A binder for this site on the META domain-containing protein from Flavobacterium had to cover nonpolar side chains while accommodating the charged groups beside them. A target helix presented an isoleucine among glutamates and a lysine, the strands contributed methionine and valine, and a loop carried a tryptophan next to an aspartate.

Target sequence: MKTTKHTLLLLGIFTFMILSGCSSKKTTVHYKRQWMLVSFKEYTKEFLIEKKAALNLSSIEGESNTEAGTAYMGCNNMRLTATFSGNDKVTFSNLISTKMFCPGNLENDFTTAIAKTNRYKIEGHFLYLYDEKEQQMKFVAADWD

Starting minibinder, 63 residues: DELERYARDLLGNSRNFRRFRRSVPRNVRRYKRWGLTDAEVRRLLRRQFDELVAEARAAKAAQ

Backbone model:
Amino acid sequence: MKTTKHTLLLLGIFTFMILSGCSSKKTTVHYKRQWMLVSFKEYTKEFLIEKKAALNLSSIEGESNTEAGTAYMGCNNMRLTATFSGNDKVTFSNLISTKMFCPGNLENDFTTAIAKTNRYKIEGHFLYLYDEKEQQMKFVAADWD
Amino acid sequence: DELERYARDLLGNSRNFRRFRRSVPRNVRRYKRWGLTDAEVRRLLRRQFDELVAEARAAKAAQ
């Protein structure tokens, strides 16, 4: 009798916890980090790492959905504004760059891709940027670990 | 062994070489987490080492 009551009570508590865990909780992940570029077009990971290609969104503390950021693709120093909204939307605007001549296409490809970005996803220590439904760039957090 | 001695002679200051060596285990773990293969990691580290050597040669030439 007592054992049956405790078993039913534990089962009820366990079931309630499972049902609560089934709700799709969107994890709020801090996008305010320095992000190292590790996948973009045909560029190799070695090349991107060697260039220290990065998007830095860690610069300003605040509760605004608009972040002043910087970017670097191995040549010019760039500043930009990132505006986040909803669970999956971001736009980048106000790109300002130094004007050194840059061999190769990486910086121009980046500025073209970032201007078209309209969605993002964060999974753990990875940031993904999208042009509509097409993944364009993958980053990893510089401070991981 | 020979590479270390060669690098020490060329760099003229082993501090940069020791700093590079100390960073290798941490950077290998990071690059593998980022999805690089062993071969890619070896190529990346060799290129970083070659840059150290080139910088040392440039510094000597400027003396």
């Amino acid at each position: 009798m007592k054992t049956t009551k405790h078993t039913l009570l534990l089962l009820g508590i366990f079931t309630f916890m499972i049902l609560s865990g089934c709700s799709s909780k969107k994890t709020t992940v801090h996008y305010k980090r320095q992000w190292m570029l590790v996948s973009f077009k045909e560029y190799t990971k070695e090349f991107l790492i060697e260039k220290k290609a990065a998007l830095n969104l860690s610069s300003i503390e605040g509760e605004s959905n608009t972040e002043a950021g910087t970017a670097y693709m191995g040549c010019n120093n760039m500043r930009l504004t990132a505006t986040f909204s909803g669970n999956d939307k971001v736009t980048f605007s106000n790109l300002i760059s130094t004007k050194m001549f840059c061999p190769g296409n990486l910086e121009n490809d980046f500025t073209t891709a970032i201007a078209k970005t309209n969605r993002y996803k964060i999974e753990g220590h990875f940031l993904y940027l999208y042009d509509e439904k097409e993944q364009q760039m993958k980053f990893v957090a510089a401070d991981w670990d | 062994d020979e590479l270390e001695r060669y690098a020490r002679d060329l760099l003229g200051n082993s501090r940069n070489f020791r700093r590079f060596r100390r960073s290798v285990p941490r950077n290998v773990r990071r690059y593998k987490r980022w999805g690089l293969t062993d071969a890619e990691v070896r190529r990346l580290l060799r290129r970083q080492f070659d840059e150290l050597v080139a910088e040392a040669r440039a510094a000597k030439a400027a003396q």

All structures and binding outcomes described here came from prediction, and none from measurement.

In the starting model, the binder's second helix placed Y31 against target I49, R33 against target W144 and D145, and W34 against target M36, I49 and V140. Binder L36, in the following loop, touched target K45 and I49. The third helix set E40 and R43 by target E46, L44 on target I49, and R47 and E51 by target E50. Each trial was built on, and compared with, the best design up to that point, called the reference.

## Trial 1: positions 30 and 51

Changing R to K at position 30 and E to L at position 51 made the modelled interaction stronger. Binder R30 had only grazed target A142, and binder E51 had sat close to target E50. Neither new residue kept a steady contact with the target. Relief of repulsion between the glutamates was a plausible cause, although the two changes were not separated here. Both were carried forward.

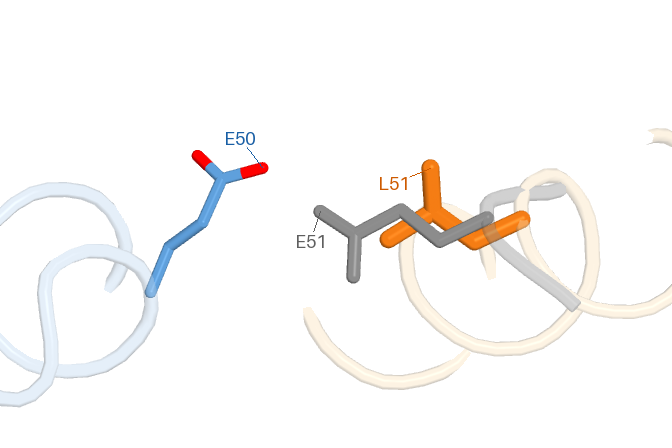
E to L at position 51 near target E50, with the old side chain in gray, the new one in orange and the target in blue. Only one of the repeated predictions is pictured each time, with dashes for its possible hydrogen bonds; the text counts only contacts that most of the models share.

## Trial 2: position 36

A change of L to F at position 36 was expected to hurt. The leucine in this binder loop had rested on target K45 and I49. Phenylalanine kept both and reached target V38, while binder W34 gained contact with target W144 and binder E40 formed a salt bridge with target K45. These additions did not explain the result, and showed that a more extensive interface need not be predicted to bind better. L36 was retained.

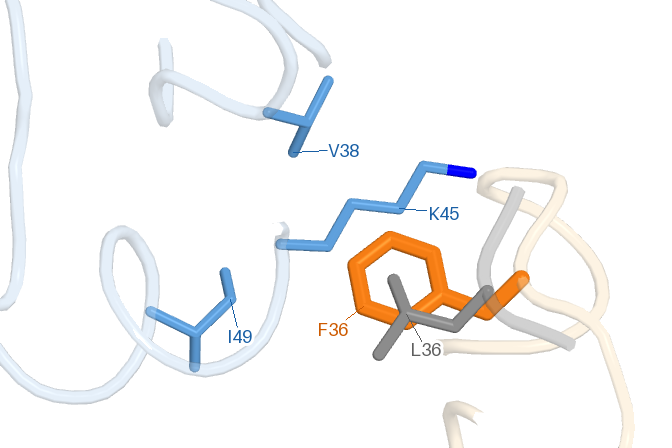
L to F at position 36, with target V38, K45 and I49.

## Trial 3: position 43

With R to Q at position 43, the modelled interaction got far weaker. R43, on the binder's third helix, had formed a salt bridge with target E46, and the variant could not be placed reliably on the target. Glutamine can form hydrogen bonds but is shorter and uncharged, so the loss of the ion pair was the likely cause. The reference stood.

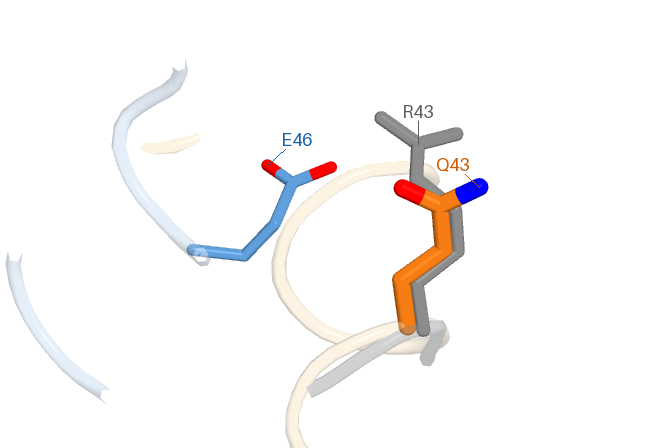
R to Q at position 43 beside target E46, with the variant laid onto the earlier pose.

## Trial 4: position 33

The change of R to A at position 33 was expected to hurt severely. From the second helix, R33 had lain against target W144 and hydrogen-bonded to its backbone. The alanine variant had no dependable binding geometry, presumably because a methyl group offers neither the reach nor the hydrogen-bond donors of arginine. It was discarded.

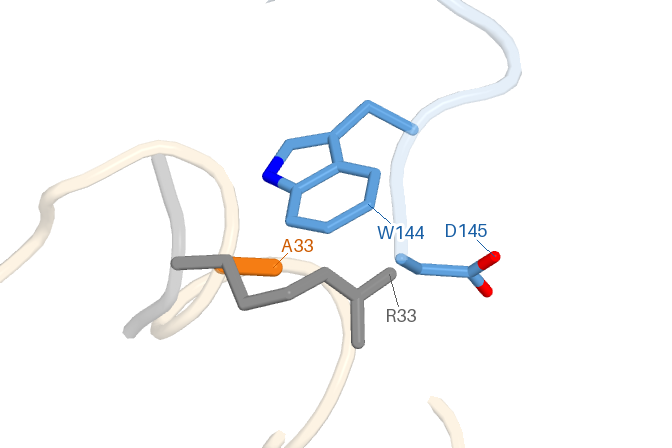
R to A at position 33, with target W144 and D145.

## Trial 5: position 33

Changing R to L at position 33 also left the modelled interaction much weaker. No trustworthy arrangement replaced the one in which arginine had engaged target W144. Leucine supplies more nonpolar surface than alanine, so the result suggested that hydrophobic bulk alone could not stand in for a long side chain with a charged, hydrogen-bonding tip. R33 stayed.

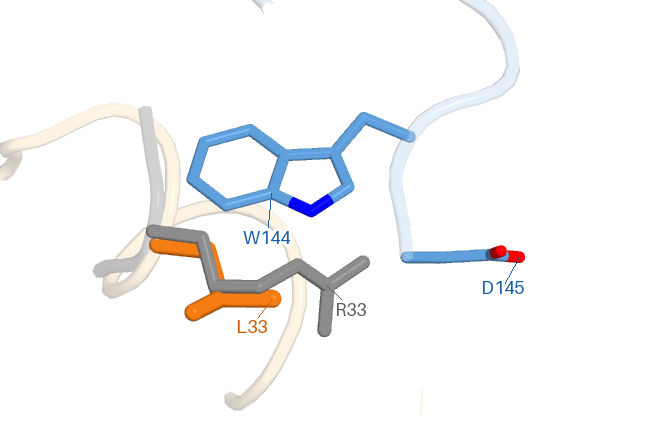
R to L at position 33, with target W144 and D145.

## Trial 6: positions 44 and 51

Together, L to V at position 44 and L to A at position 51 were expected to help. On the third helix, V44 touched target E46 and I49 just as leucine had, and position 51 lacked a steady target contact before and after. Binder R47 gained contact with target E46. A smaller residue at 44 may have let the helices settle together differently, but neither change could be credited alone. Both entered the reference.

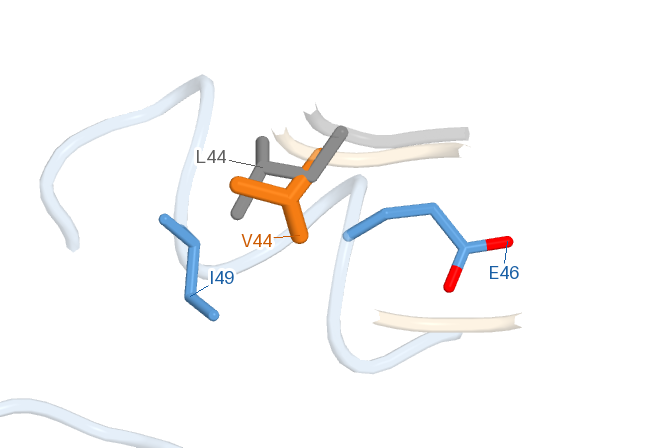
L to V at position 44, with target E46 and I49.

## Trial 7: position 47

After R to Y at position 47, the modelled interaction became far weaker. Binder R47 had leaned on target E46 and formed a salt bridge with target E50, whereas the placement of the variant was uncertain. A neutral, rigid ring was probably a poor substitute for a flexible cation on this acidic face of the target helix. Arginine was kept.

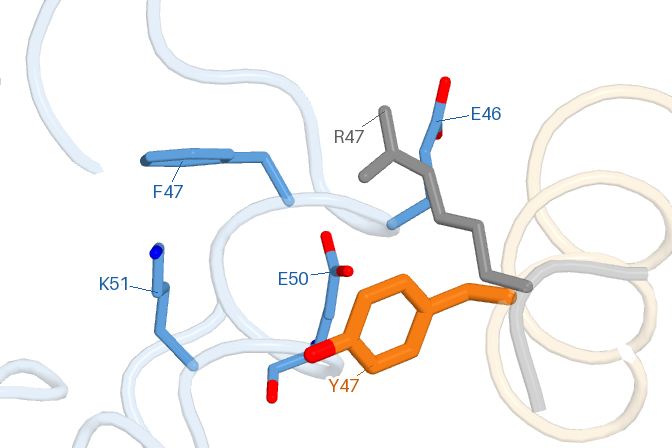
R to Y at position 47, laid onto the earlier pose, with target E46, F47, E50 and K51.

## Trial 8: positions 33 and 40

Combining R to N at position 33 with E to P at position 40 was expected to hurt greatly. Binder R33 had contacted target W144 and D145, and binder E40 had been near the like-charged target E46. The variant gave no reliable complex. Asparagine may have been too short to reach the target loop, and proline may have distorted the third helix. Since replacing R33 alone had already been very costly, the effect of the proline remained unknown. Neither change was kept.

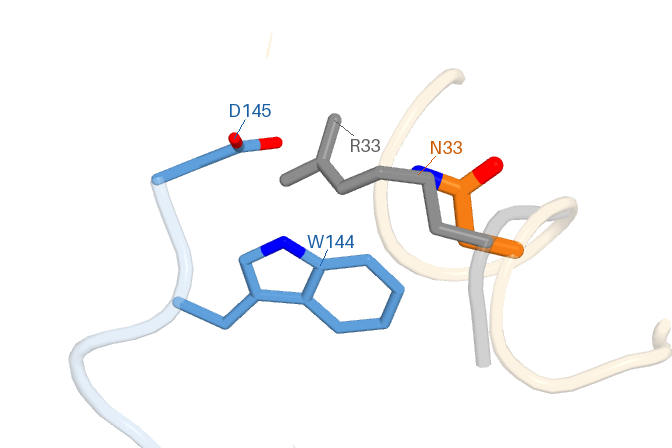
R to N at position 33, with target W144 and D145.

## Trial 9: position 40

The single change of E to Q at position 40 strengthened the modelled interaction. Glutamate had put a negative charge near target E46, whereas glutamine, similar in size but neutral, rested against that residue. Removal of repulsion was the simplest reading.

Other contacts shifted as well. Binder K30 gained a hydrogen bond to the backbone of target A142, and binder W34 gained contact with target W144 and a hydrogen bond from its own backbone to target K45. W34 left target V38, and binder R43 and R47 lost their packing against target E46. The Q40 design became the reference.

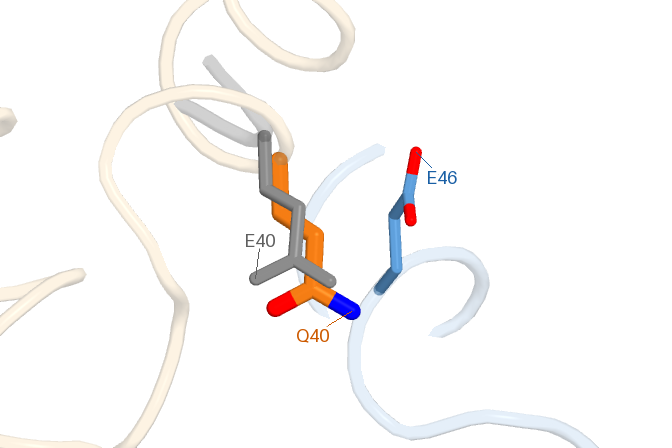
E to Q at position 40 beside target E46, with the old binder laid onto the new pose.

## Trial 10: position 38

Changing D to E at position 38 left the modelled interaction about the same. This third-helix residue had no lasting contact with the target in either form, so lengthening it without altering its charge apparently mattered little. The reference kept D38.

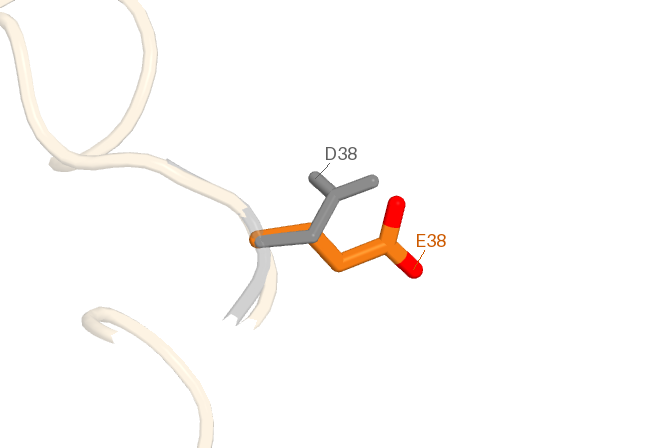
D to E at position 38, with no target residue close enough to be drawn.

## Trial 11: positions 6 and 32

The pair Y to H at position 6 and K to M at position 32 was expected to make little difference. Position 6 lay on the first helix and position 32 on the second, and neither engaged the target before or after. Although 32 fell between interface residues in sequence, successive side chains of a helix point in different directions, which may explain its tolerance. The changes were not adopted.

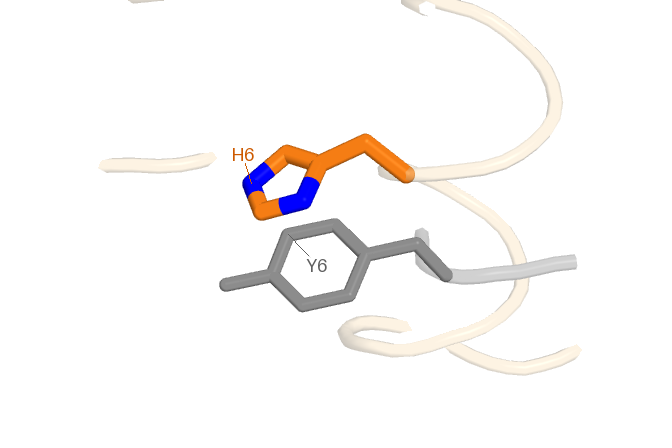
Y to H at position 6, with no target residue near enough to be shown.

## Trial 12: positions 36 and 43

With L to W at position 36 and R to S at position 43, the modelled interaction weakened sharply. Binder L36 had nestled against target K45, E46 and I49, and binder R43 had paired with target E46. The variant could not be positioned with confidence. Losing the salt bridge might have sufficed, as trial 3 suggested, though the large indole may also have fitted poorly. The reference was unchanged.

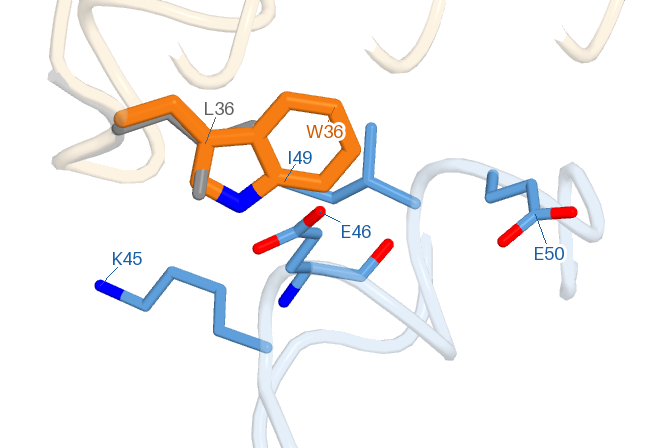
L to W at position 36, laid onto the earlier pose, with target K45, E46, I49 and E50.

## Trial 13: positions 31 and 48

Changing Y to I at position 31 along with Q to N at position 48 was expected to hurt badly. Binder Y31 had covered part of target I49. Binder Q48, on the third helix, had touched target E50 and hydrogen-bonded to the backbone of target I49 and E50. No credible binding mode emerged for the variant. The shorter amide may have fallen short of that backbone, or isoleucine may have failed to replace the ring's packing. Both changes were dropped.

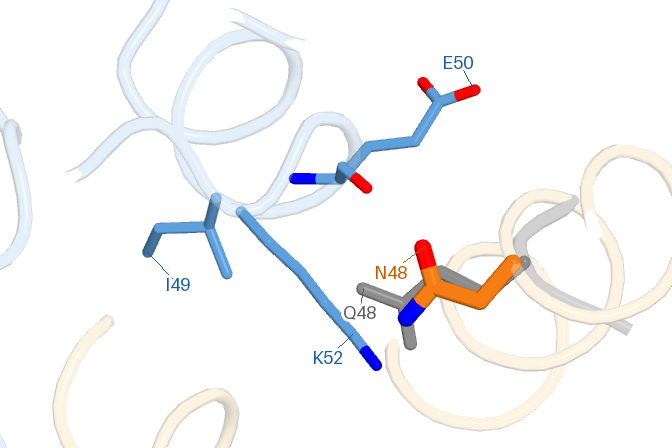
Q to N at position 48, laid onto the earlier pose, with target I49, E50 and K52.

## Trial 14: position 48

On its own, Q to R at position 48 made the modelled interaction far weaker. The glutamine's hydrogen bonds to the backbone of target I49 and E50 disappeared, and arginine found no steady partner. Binder K30 also lost its bond to target A142, and binder W34 lost its links to target K45 and W144. Despite the nearby glutamate, this position seemed to need a well-placed amide more than a positive charge. Q48 was retained.

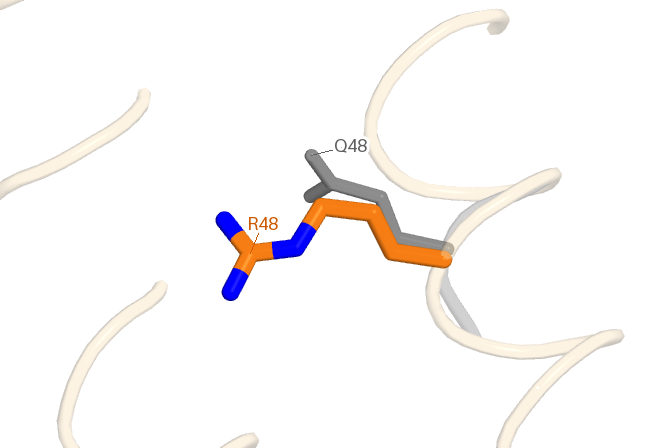
Q to R at position 48, with the old binder laid onto the new pose and no target residue close enough to be drawn.

## Trial 15: positions 14 and 30

After S to R at position 14 and K to R at position 30, the modelled interaction was essentially unchanged. Position 14 made no steady target contact with either side chain, and R30 hydrogen-bonded to the backbone of target A142 as K30 had. Either basic residue appeared to serve, which indirectly pointed to the removal of E51 as the useful part of trial 1. The reference kept S14 and K30.

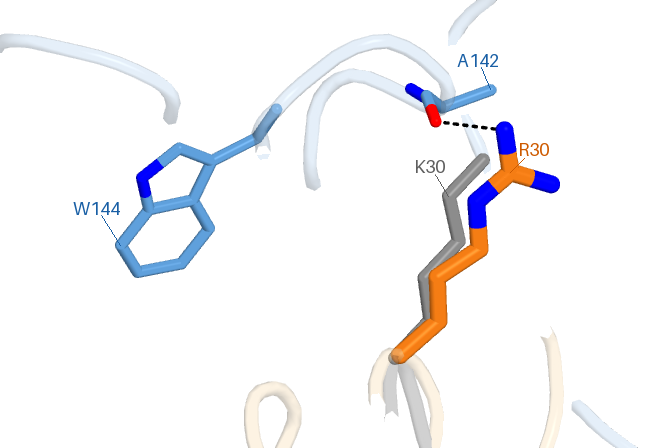
K to R at position 30, with target A142 and W144.

## Trial 16: positions 36 and 40

The combination of L to W at position 36 and Q to N at position 40 was expected to hurt a great deal. Binder L36 had touched target K45, E46 and I49, and binder Q40 had touched target E46, but the variant had no reliable placement. With trials 2 and 12, this suggested that aromatic bulk suited position 36 poorly, although the shorter amide at 40 could have contributed. Neither change was carried forward.

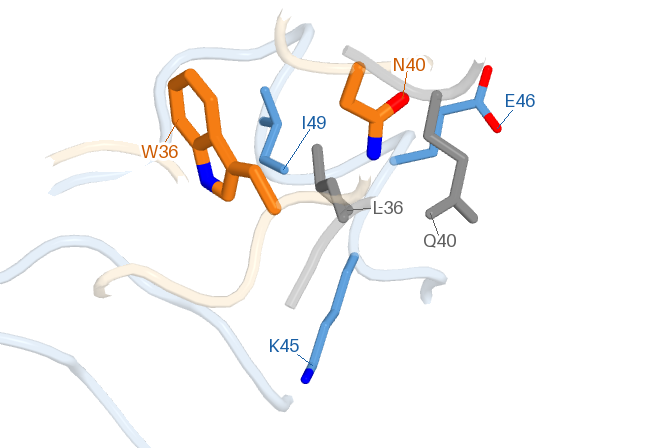
L to W at position 36 and Q to N at position 40, with target K45, E46 and I49.

## Trial 17: positions 33 and 44

Changing R to K at position 33 and V to A at position 44 made the modelled interaction much weaker. K33 still touched target W144 and bonded to the backbone of target D145, but lacked arginine's salt bridge with D145 and its bond to the W144 backbone. A44 kept contact with target E46 while losing target I49 and E50. The contacts that binder K30 and W34 had gained in trial 9 also vanished. Either the altered cation or the reduced packing could have been responsible, and both changes were rejected.

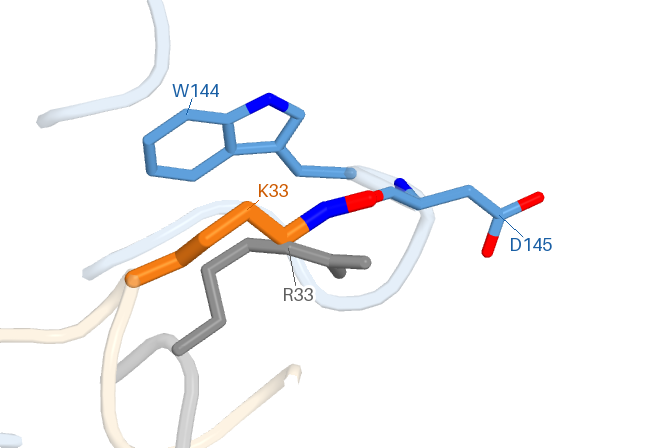
R to K at position 33, with target W144 and D145.

## The final design and what the target favored

The best design was the reference established in trial 9, whose modelled interaction was far stronger than that of the start and whose interface was predicted with confidence. It differed from the start by R to K at position 30, E to Q at position 40, L to V at position 44 and E to A at position 51.

Final sequence: DELERYARDLLGNSRNFRRFRRSVPRNVRKYKRWGLTDAQVRRVLRRQFDALVAEARAAKAAQ

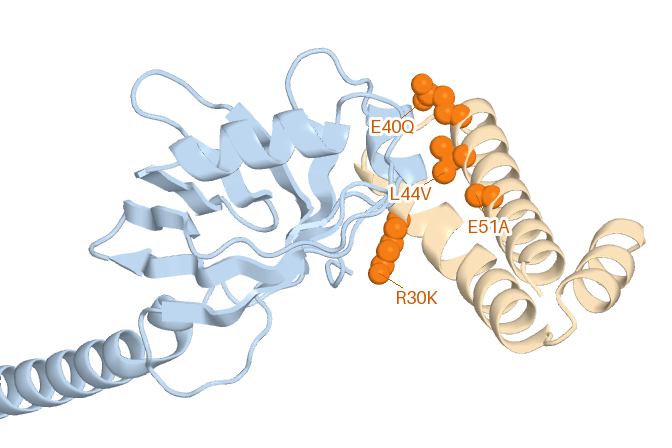
The whole final complex, with the target in pale blue, the binder in pale orange and the side chains that differ from the start as orange spheres.

The predictions favored arginine at binder positions 33, 43 and 47, the first against target W144 and D145 and the others paired with the target glutamates E46 and E50. They also favored hydrogen bonds to the target backbone, from glutamine at 48 and from either lysine or arginine at 30. Binder Y31, W34, L36 and V44 surrounded target I49, with W34 extending to target M36, V140 and W144, although W34 was never varied and positions 31 and 44 were changed only alongside others.

Designs were predicted to do better without acidic side chains facing the target glutamates, with glutamine at binder position 40 and, less directly shown, a neutral residue at 51. The changes to avoid, by the same predictions, were replacing the arginines at 33, 43 or 47, putting an aromatic ring at 36, and trading the glutamine at 48 for arginine.